An exposed β-strand poses a double problem for a binder: its backbone offers hydrogen bonds that demand precise alignment, while the surrounding side chains call for complementary shape and charge. On the target studied here, a Mop domain-containing protein from Chloroflexota, the site was built largely from strands and mixed nonpolar residues with lysine, arginine and glutamate. An 85-residue minibinder had to accommodate them all.

Target sequence: MGTIESGGRSIEAISHYAPVEKVCACIRPEDITLALSRVSSSARNFFEGEITWLVNMGPLTRVELQCGFPLVAMVTKRSAEEMGLSKGKKVFVTFKATGVHVIKRN

Starting binder: SLFAYRLSKEEMEEIKEDAEGFAEDLKGFFPPGSVWNVILIFPVDDDDDDDDNEEEVERLIREIVRDLRRRLGPNIQVAIILRKR

Predicted starting complex, target first:
């Protein structure tokens, strides 16, 4: 298991690349979980964020966030409504290390 | 652990000069139409206490990210994160 560090924060991923190699951490929006309160989970990546934009896309809502870096999450419309997600709302952002895809840049 | 090489201002300028090539390389890693967050990590030298140099690097990064986002479209969200040691 490898760790990608960002501004004193870490992104945990499974990687076979050497620590000095340039790599990209790639996460699908649907692999990100949003919560209104801090919860215990098996997810190893945890950040506090703020919603910067939302777009309803039928059964899904695209949620744009700032959590020290920009990030896009995709949640169900029902979840977005039940949570009261809106621009400016603070949320907790989690995703598992297995959800982080690592690619090497040449 | 995953760590990026320290990049010089010159190396970032090279990405800026060929943002289209860089963007096409990124698109090539993913199935067409798929939506991804792509996070690039570029360390900076924390021995450098010149605040003006740090602001210049941040400005360069903002320009690169703006250009890459334009070329990548809404499906690939790119971020460049400075890692300070």
């Amino acid at each position: 298991m490898g760790t990608i560090e960002s501004g004193g924060r870490s992104i945990e991923a499974i990687s076979h690349y050497a620590p000095v190699e340039k790599v990209c951490a790639c996460i699908r929006p649907e692999d990100i979980t949003l919560a209104l309160s801090r919860v215990s989970s098996s997810a190893r990546n945890f950040f506090e964020g703020e919603i910067t934009w939302l777009v309803n896309m039928g059964p899904l809502t695209r949620v744009e966030l700032q959590c020290g870096f920009p990030l896009v999450a995709m949640v169900t419309k029902r979840s977005a409504e039940e949570m009261g997600l809106s621009k400016g709302k603070k949320v907790f952002v989690t995703f598992k290390a297995t959800g982080v895809h690592v690619i090497k840049r040449n | 652990s995953l760590f990026a090489y320290r990049l010089s201002k010159e190396e970032m300028e090279e990405i800026k000069e060929d943002a289209e090539g860089f963007a096409e390389d990124l698109k090539g890693f993913f199935p067409p139409g798929s939506v991804w967050n792509v996070i690039l990590i570029f360390p900076v030298d924390d021995d450098d206490d010149d605040d003006d140099n740090e602001e210049e690097v941040e400005r360069l990064i903002r320009e690169i990210v703006r250009d890459l986002r334009r070329r990548l479209g809404p499906n690939i969200q790119v971020a460049i994160i400075l890692r300070k040691r």

Nothing was measured experimentally; all structures and effects on binding were predicted by computation.

In the starting design, which served as the first baseline, N37 and I39 of the binder's first strand formed backbone hydrogen bonds with target I27 and A25. The binder's second strand lay against target F69, P70 and V72, and its first helix reached target R105.

The first mutant was Q77M+R85Q. Binder Q77, in the second strand, rested on target V72, while the terminal R85 had no lasting partner. The modelled interaction became stronger, and this mutant became the baseline. M77 touched target P70 as well as V72, Q85 remained free, and binder F3 lost contact with target P19. A flexible, nonpolar methionine plausibly suited the proline and valine better than an amide did, although the changes were not tested separately.

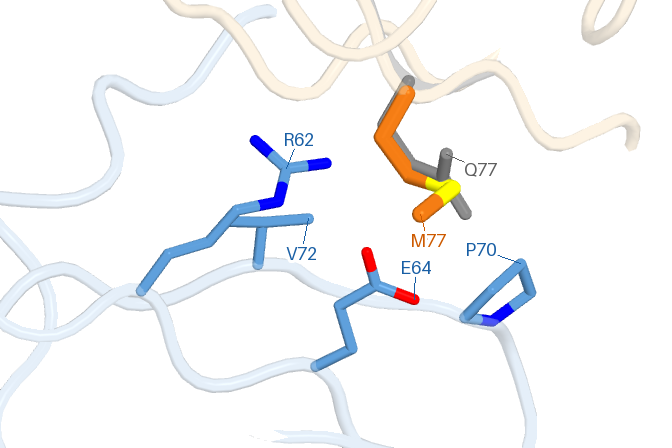
Q77M beside target R62, E64, P70 and V72, with the old side chain gray, the new one orange and target residues blue. In every panel, a dashed line is a polar contact in that particular model; the description keeps to bonds found in a majority of the models.

M77R+I81T+R83F altered three positions along the second strand, where M77 met target P70 and V72, I81 met target S6 and F69, and R83 met target E5. The modelled interaction weakened greatly, and no reliable arrangement of the complex emerged. Placing a charge and a hydroxyl against largely nonpolar surface may have been costly, but the phenylalanine could also have contributed.

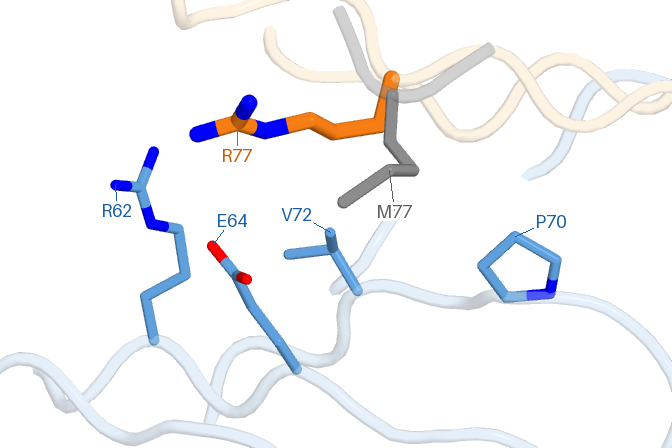
M77R with target R62, E64, P70 and V72.

In I81L+R83K, the changes again fell on the isoleucine against target S6 and F69 and the arginine against target E5. Predicted strength stayed about the same, so the baseline was kept. L81 retained both partners, K83 lay against target S6, and binder F3 and Y5 picked up target P19 and E21, respectively. Preserving nonpolar character at one position and positive charge at the other apparently sufficed.

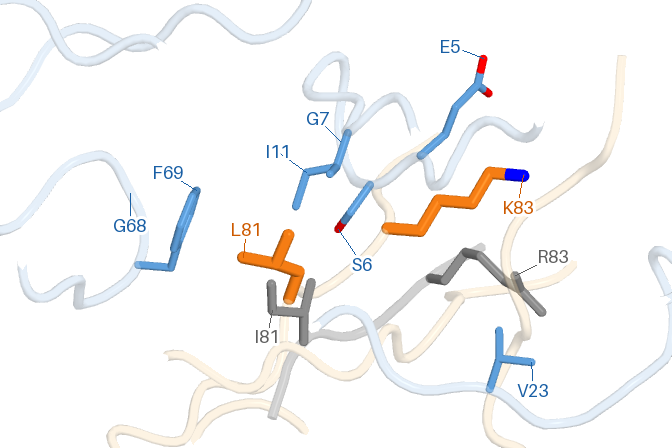
I81L+R83K near target E5, S6 and F69.

F3L+N37M paired a loop residue that only grazed target Y17 with a closely engaged strand residue. Besides its backbone pairing, binder N37 hydrogen-bonded to the main chain of target I27 and V72 and nestled against target L71. The result was a far weaker modelled interaction, with the binder's position uncertain. Methionine lacks the amide with which asparagine can satisfy backbone groups, a likely cause, though the loop change was not excluded.

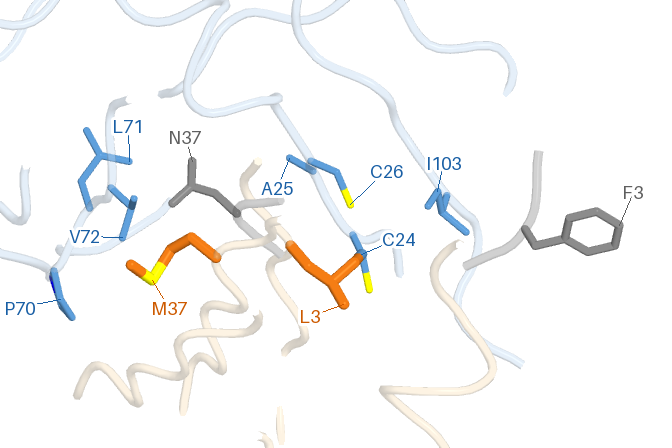
N37M and F3L, with target residues including A25, C26, L71 and V72.

Next came L2T+W36Y+I41T. Binder L2, in a loop, brushed target Y17; in the first strand, W36 covered target C26, I27, R28 and H101, and I41 touched target I4. The modelled interaction grew much stronger, and all three changes entered the baseline.

The binder shifted on the target. Y36 kept contact with target I27 and R28 and hydrogen-bonded to the latter, T41 paired its backbone with target V23, and T2 had no steady partner. In the first helix, binder E14 and D18 gained salt bridges to target K22, while binder V38 and P74 lost their respective contacts with target C26 and R62. Threonine favors strands and may have helped extend the pairing, and tyrosine offered a hydroxyl beside a polar residue, but no single change could be credited.

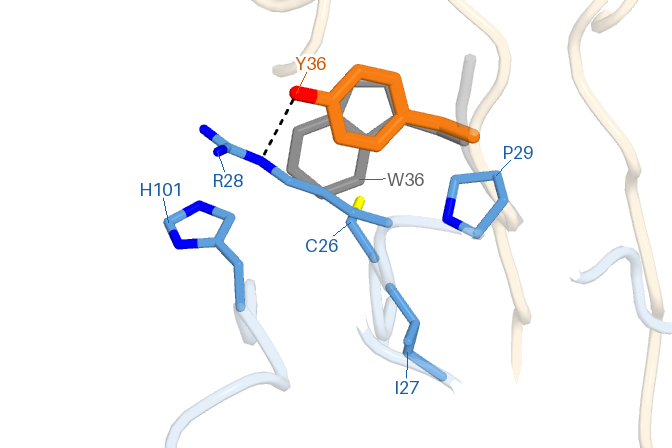
W36Y among target C26, I27, R28, P29 and H101.

F3Y+T41I+I61A involved the binder's now unengaged F3, the threonine paired with target V23, and a second-helix isoleucine touching target G2. The modelled interaction was much weaker, and the binder could not be placed with confidence. Restoring isoleucine may have disturbed the extended pairing, although earlier designs had docked with it. The small alanine could also have loosened the helix's packing.

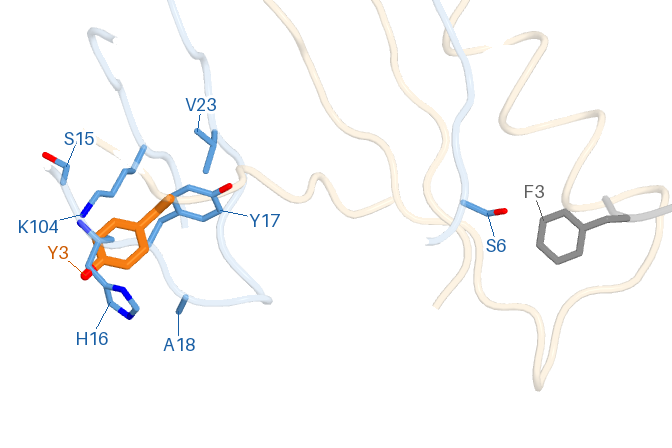
F3Y superimposed on the baseline pose, with target residues including H16, Y17 and A18.

Both changes in N37L+P43V lay in the first strand, where N37 bonded to the backbone of target I27 and V72, and P43 sat against target V20, E21 and K22. Predicted binding weakened sharply, leaving no dependable model of the contacts. Leucine is close to asparagine in size but its side chain forms no hydrogen bonds, which again suggested a need for the amide. Losing the rigid proline may have added to the cost.

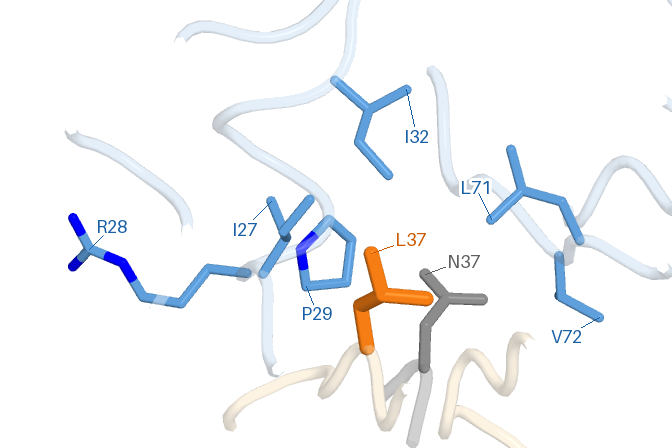
N37L surrounded by target I27, R28, P29, I32, L71 and V72.

F22Q+L26F+R83S reached into the first helix, where F22 spanned target K22, V23, C24, I103, K104 and R105, and L26 touched target C26 and I103. Binder R83 by now hydrogen-bonded to the backbone of target P19 and E21. This combination weakened the modelled interaction. In a shifted pose, Q22 retained only target R105, F26 met target C24, and S83 scarcely reached the target. Some contacts formed elsewhere, but the salt bridge from binder E14 to target K22 disappeared. Losing the broad aromatic contact and the arginine's reach probably outweighed the gains.

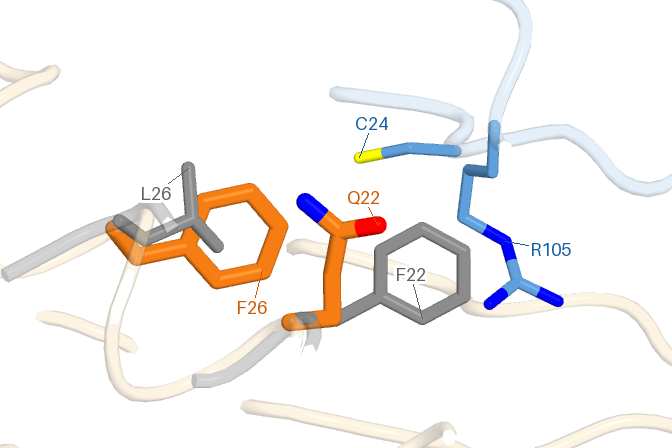
F22Q and L26F near target C24 and R105, with the old binder laid onto the new pose.

P43L+L82H replaced the first-strand proline lying against target V20, E21 and K22, together with a second-strand leucine on target I4. A much weaker modelled interaction followed, without a well-defined complex. The proline may have held the strand's end in a useful shape, and histidine may have been too polar for the leucine's place; the two effects could not be separated.

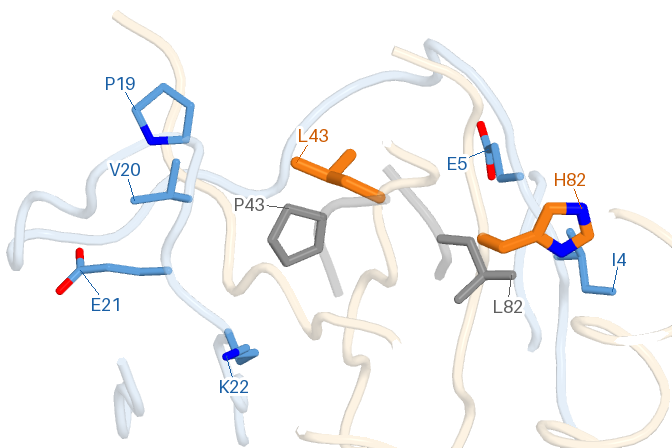
P43L+L82H overlaid on the baseline pose, near target I4, V20, E21 and K22.

In N37Q+V38Y+M77E, the original asparagine bonded to target I27 and V72, its neighbor V38 skimmed target C24 to C26, and M77 contacted target E64, P70, L71 and V72. Here the modelled interaction became far weaker and the docking unreliable. Glutamine kept the amide, but its extra methylene may have misplaced it. A bulky tyrosine, or a carboxylate near target E64 and the nonpolar patch, offered equally plausible explanations.

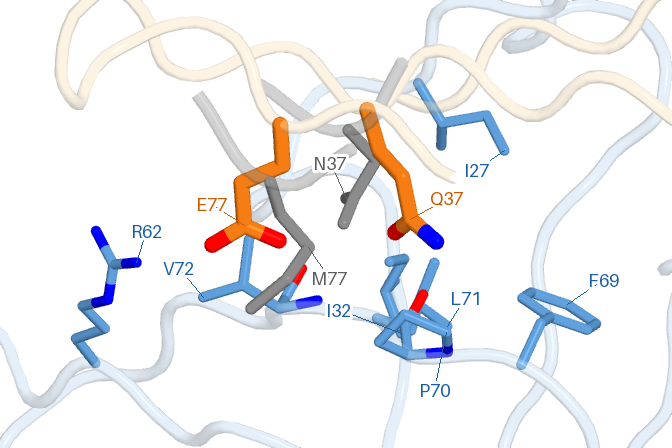
N37Q and M77E placed on the baseline pose, with target I27, P70, L71 and V72.

V65P+I80V concerned the target's amino terminus: binder V65, in the second helix, lightly touched target M1, and I80, in the second strand, paired with the backbone of target T3. The modelled interaction was essentially unchanged, and neither change was retained. P65 settled against target M1, and V80 preserved the backbone bond, as might be expected of another β-branched residue. Proline often disrupts helices, yet no net penalty appeared.

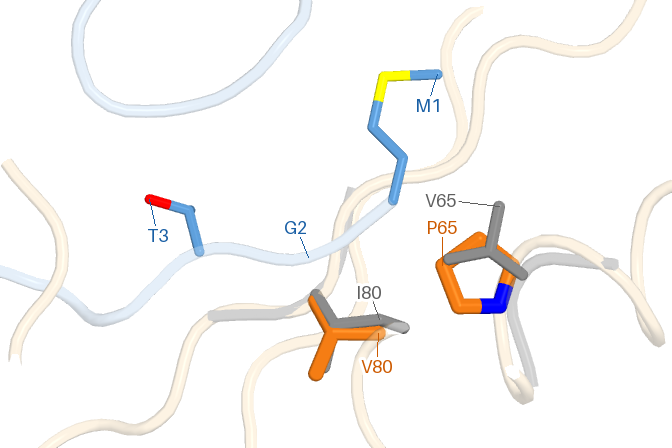
I80V and V65P alongside target M1, G2 and T3.

T41I+R83V exchanged two polar binder residues, the threonine paired with target V23 and the arginine bonded to the main chain of target P19 and E21. The modelled interaction lost much of its strength, and no trustworthy pose was found. Valine could not reproduce the arginine's hydrogen bonds. Since a mutant with serine there had still docked, suspicion also fell on T41I, which had now accompanied two large losses.

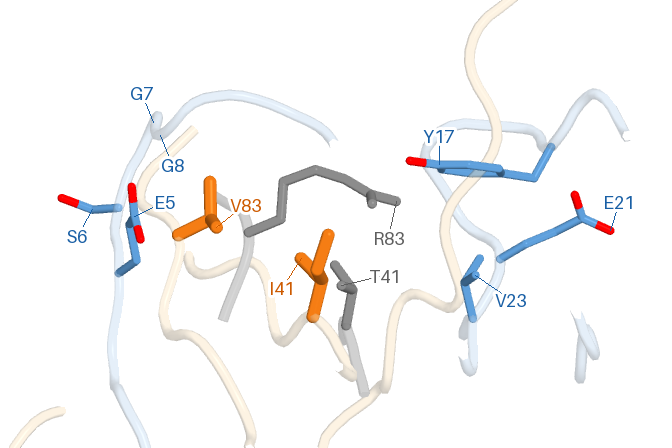
R83V and T41I mapped onto the baseline pose, with target residues including E5, E21 and V23.

F3Y+Y36E+I39R combined a change at the free loop phenylalanine with two in the first strand. Binder Y36 touched target I27 and R28, while I39 lay against target I11 and F69 and paired with target A25. The predicted interaction was far weaker, and the new contacts could not be established. Glutamate might have seemed a match for target R28, but removing the ring and pushing arginine into a nonpolar setting probably cost more than any attraction repaid.

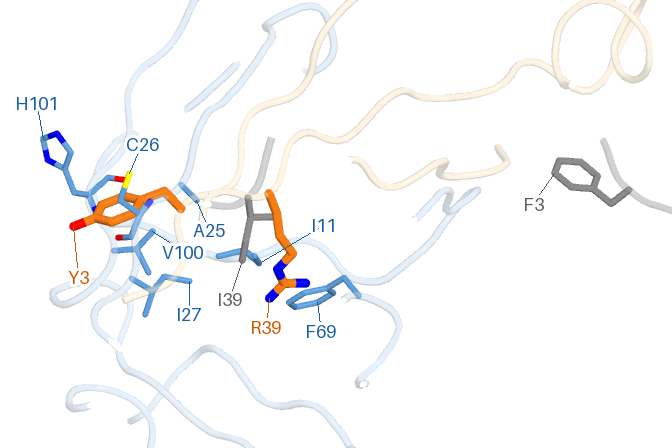
I39R and F3Y laid onto the baseline pose, with target I11, A25, I27 and F69.

Two binder loops were altered in V35A+D46E. V35 touched target P29 and V72, whereas D46 made no persistent contact. The modelled interaction strengthened, and both changes were carried into the baseline. A35 touched only target P29, and E46 stayed free. Binder L26 gained target C24 and binder F29 gained target C26, while M77 gave up target E64 and L71. The smaller alanine may have let nearby residues settle, but the contacts did not clearly explain the gain.

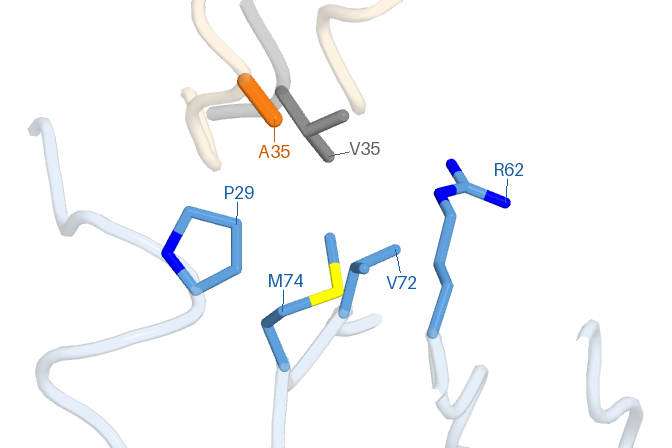
V35A near target P29, R62, V72 and M74.

F22Y+Y36K changed two of the binder's aromatic residues: F22, lodged against target segments K22 to C24 and I103 to R105, and Y36, now resting on target C26, I27 and R28. The pair left the modelled interaction much weaker and the binding geometry unresolved. An added hydroxyl may have fitted poorly in the phenylalanine's close surroundings, and lysine would have replaced a flat ring with a positive charge beside target R28.

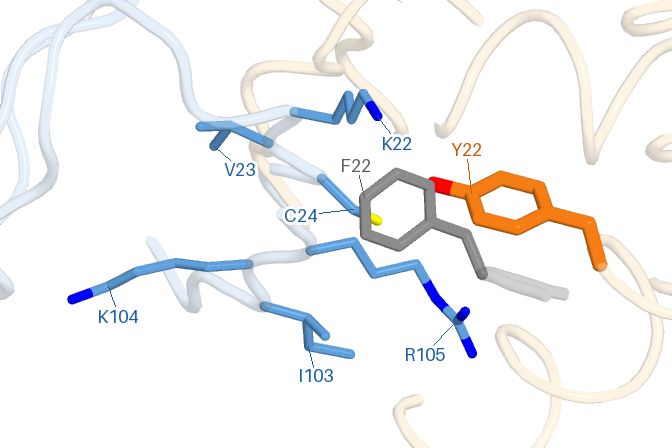
F22Y superimposed on the baseline pose, among target K22 to C24 and I103 to R105.

D18E+F42Y centered on target K22, which formed a salt bridge with D18 of the binder's first helix and touched F42 of its first strand. The modelled interaction got weaker, and the baseline stood. Both new residues still touched the lysine, but E18 formed its salt bridge with target R105. Despite some gains elsewhere, binder F22 and D25 lost target I103, and L26 lost target C24. The longer acid may have redirected the helix, though the added hydroxyl could have shared responsibility.

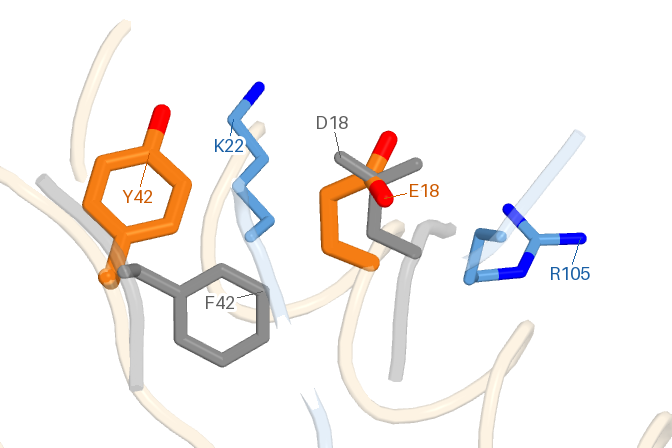
D18E+F42Y with target K22 and R105.

The best design overall was the baseline established by V35A+D46E. It carried L2T+V35A+W36Y+I41T+D46E+Q77M+R85Q, and its modelled interaction was far stronger than that of the starting binder, with a confidently predicted interface.

Final binder: STFAYRLSKEEMEEIKEDAEGFAEDLKGFFPPGSAYNVILTFPVDEDDDDDDNEEEVERLIREIVRDLRRRLGPNIMVAIILRKQ

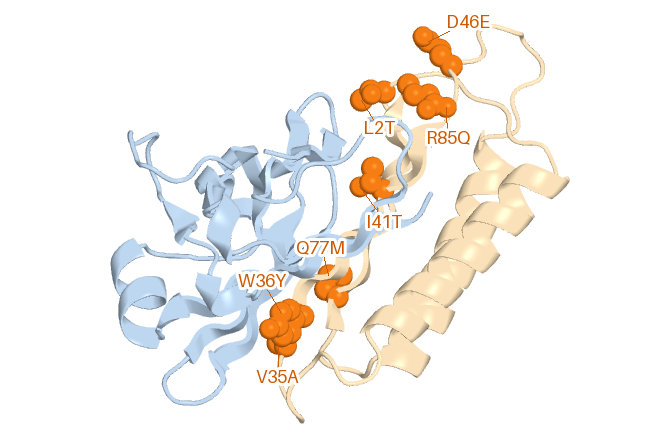
The whole final complex, with the target pale blue, the binder pale orange and side chains that differ from the start as orange spheres.

For this target, the predictions favored a binder strand whose positions 37, 39 and 41 paired with the backbone of target I27, A25 and V23. The preferred strand had tyrosine at 36 against target R28, asparagine at 37 for additional bonds to the target's main chain, nonpolar isoleucine at 39, threonine at 41 and proline at 43. On one side, binder F22 and L26 covered the surface around target C24 and I103, while the acidic binder residues E14, D18 and D25 met target K22 and R105. On the other, nonpolar side chains at binder positions 77 and 81 covered target F69, P70 and V72, and binder R83 reached the backbone of target P19 and E21.

The predictions disfavored mutants that replaced binder N37, P43 or F22, restored isoleucine at 41, or put charges at 36, 39 or 77. Because every mutant combined changes, these preferences were inferences, best supported where different mutants at the same position agreed.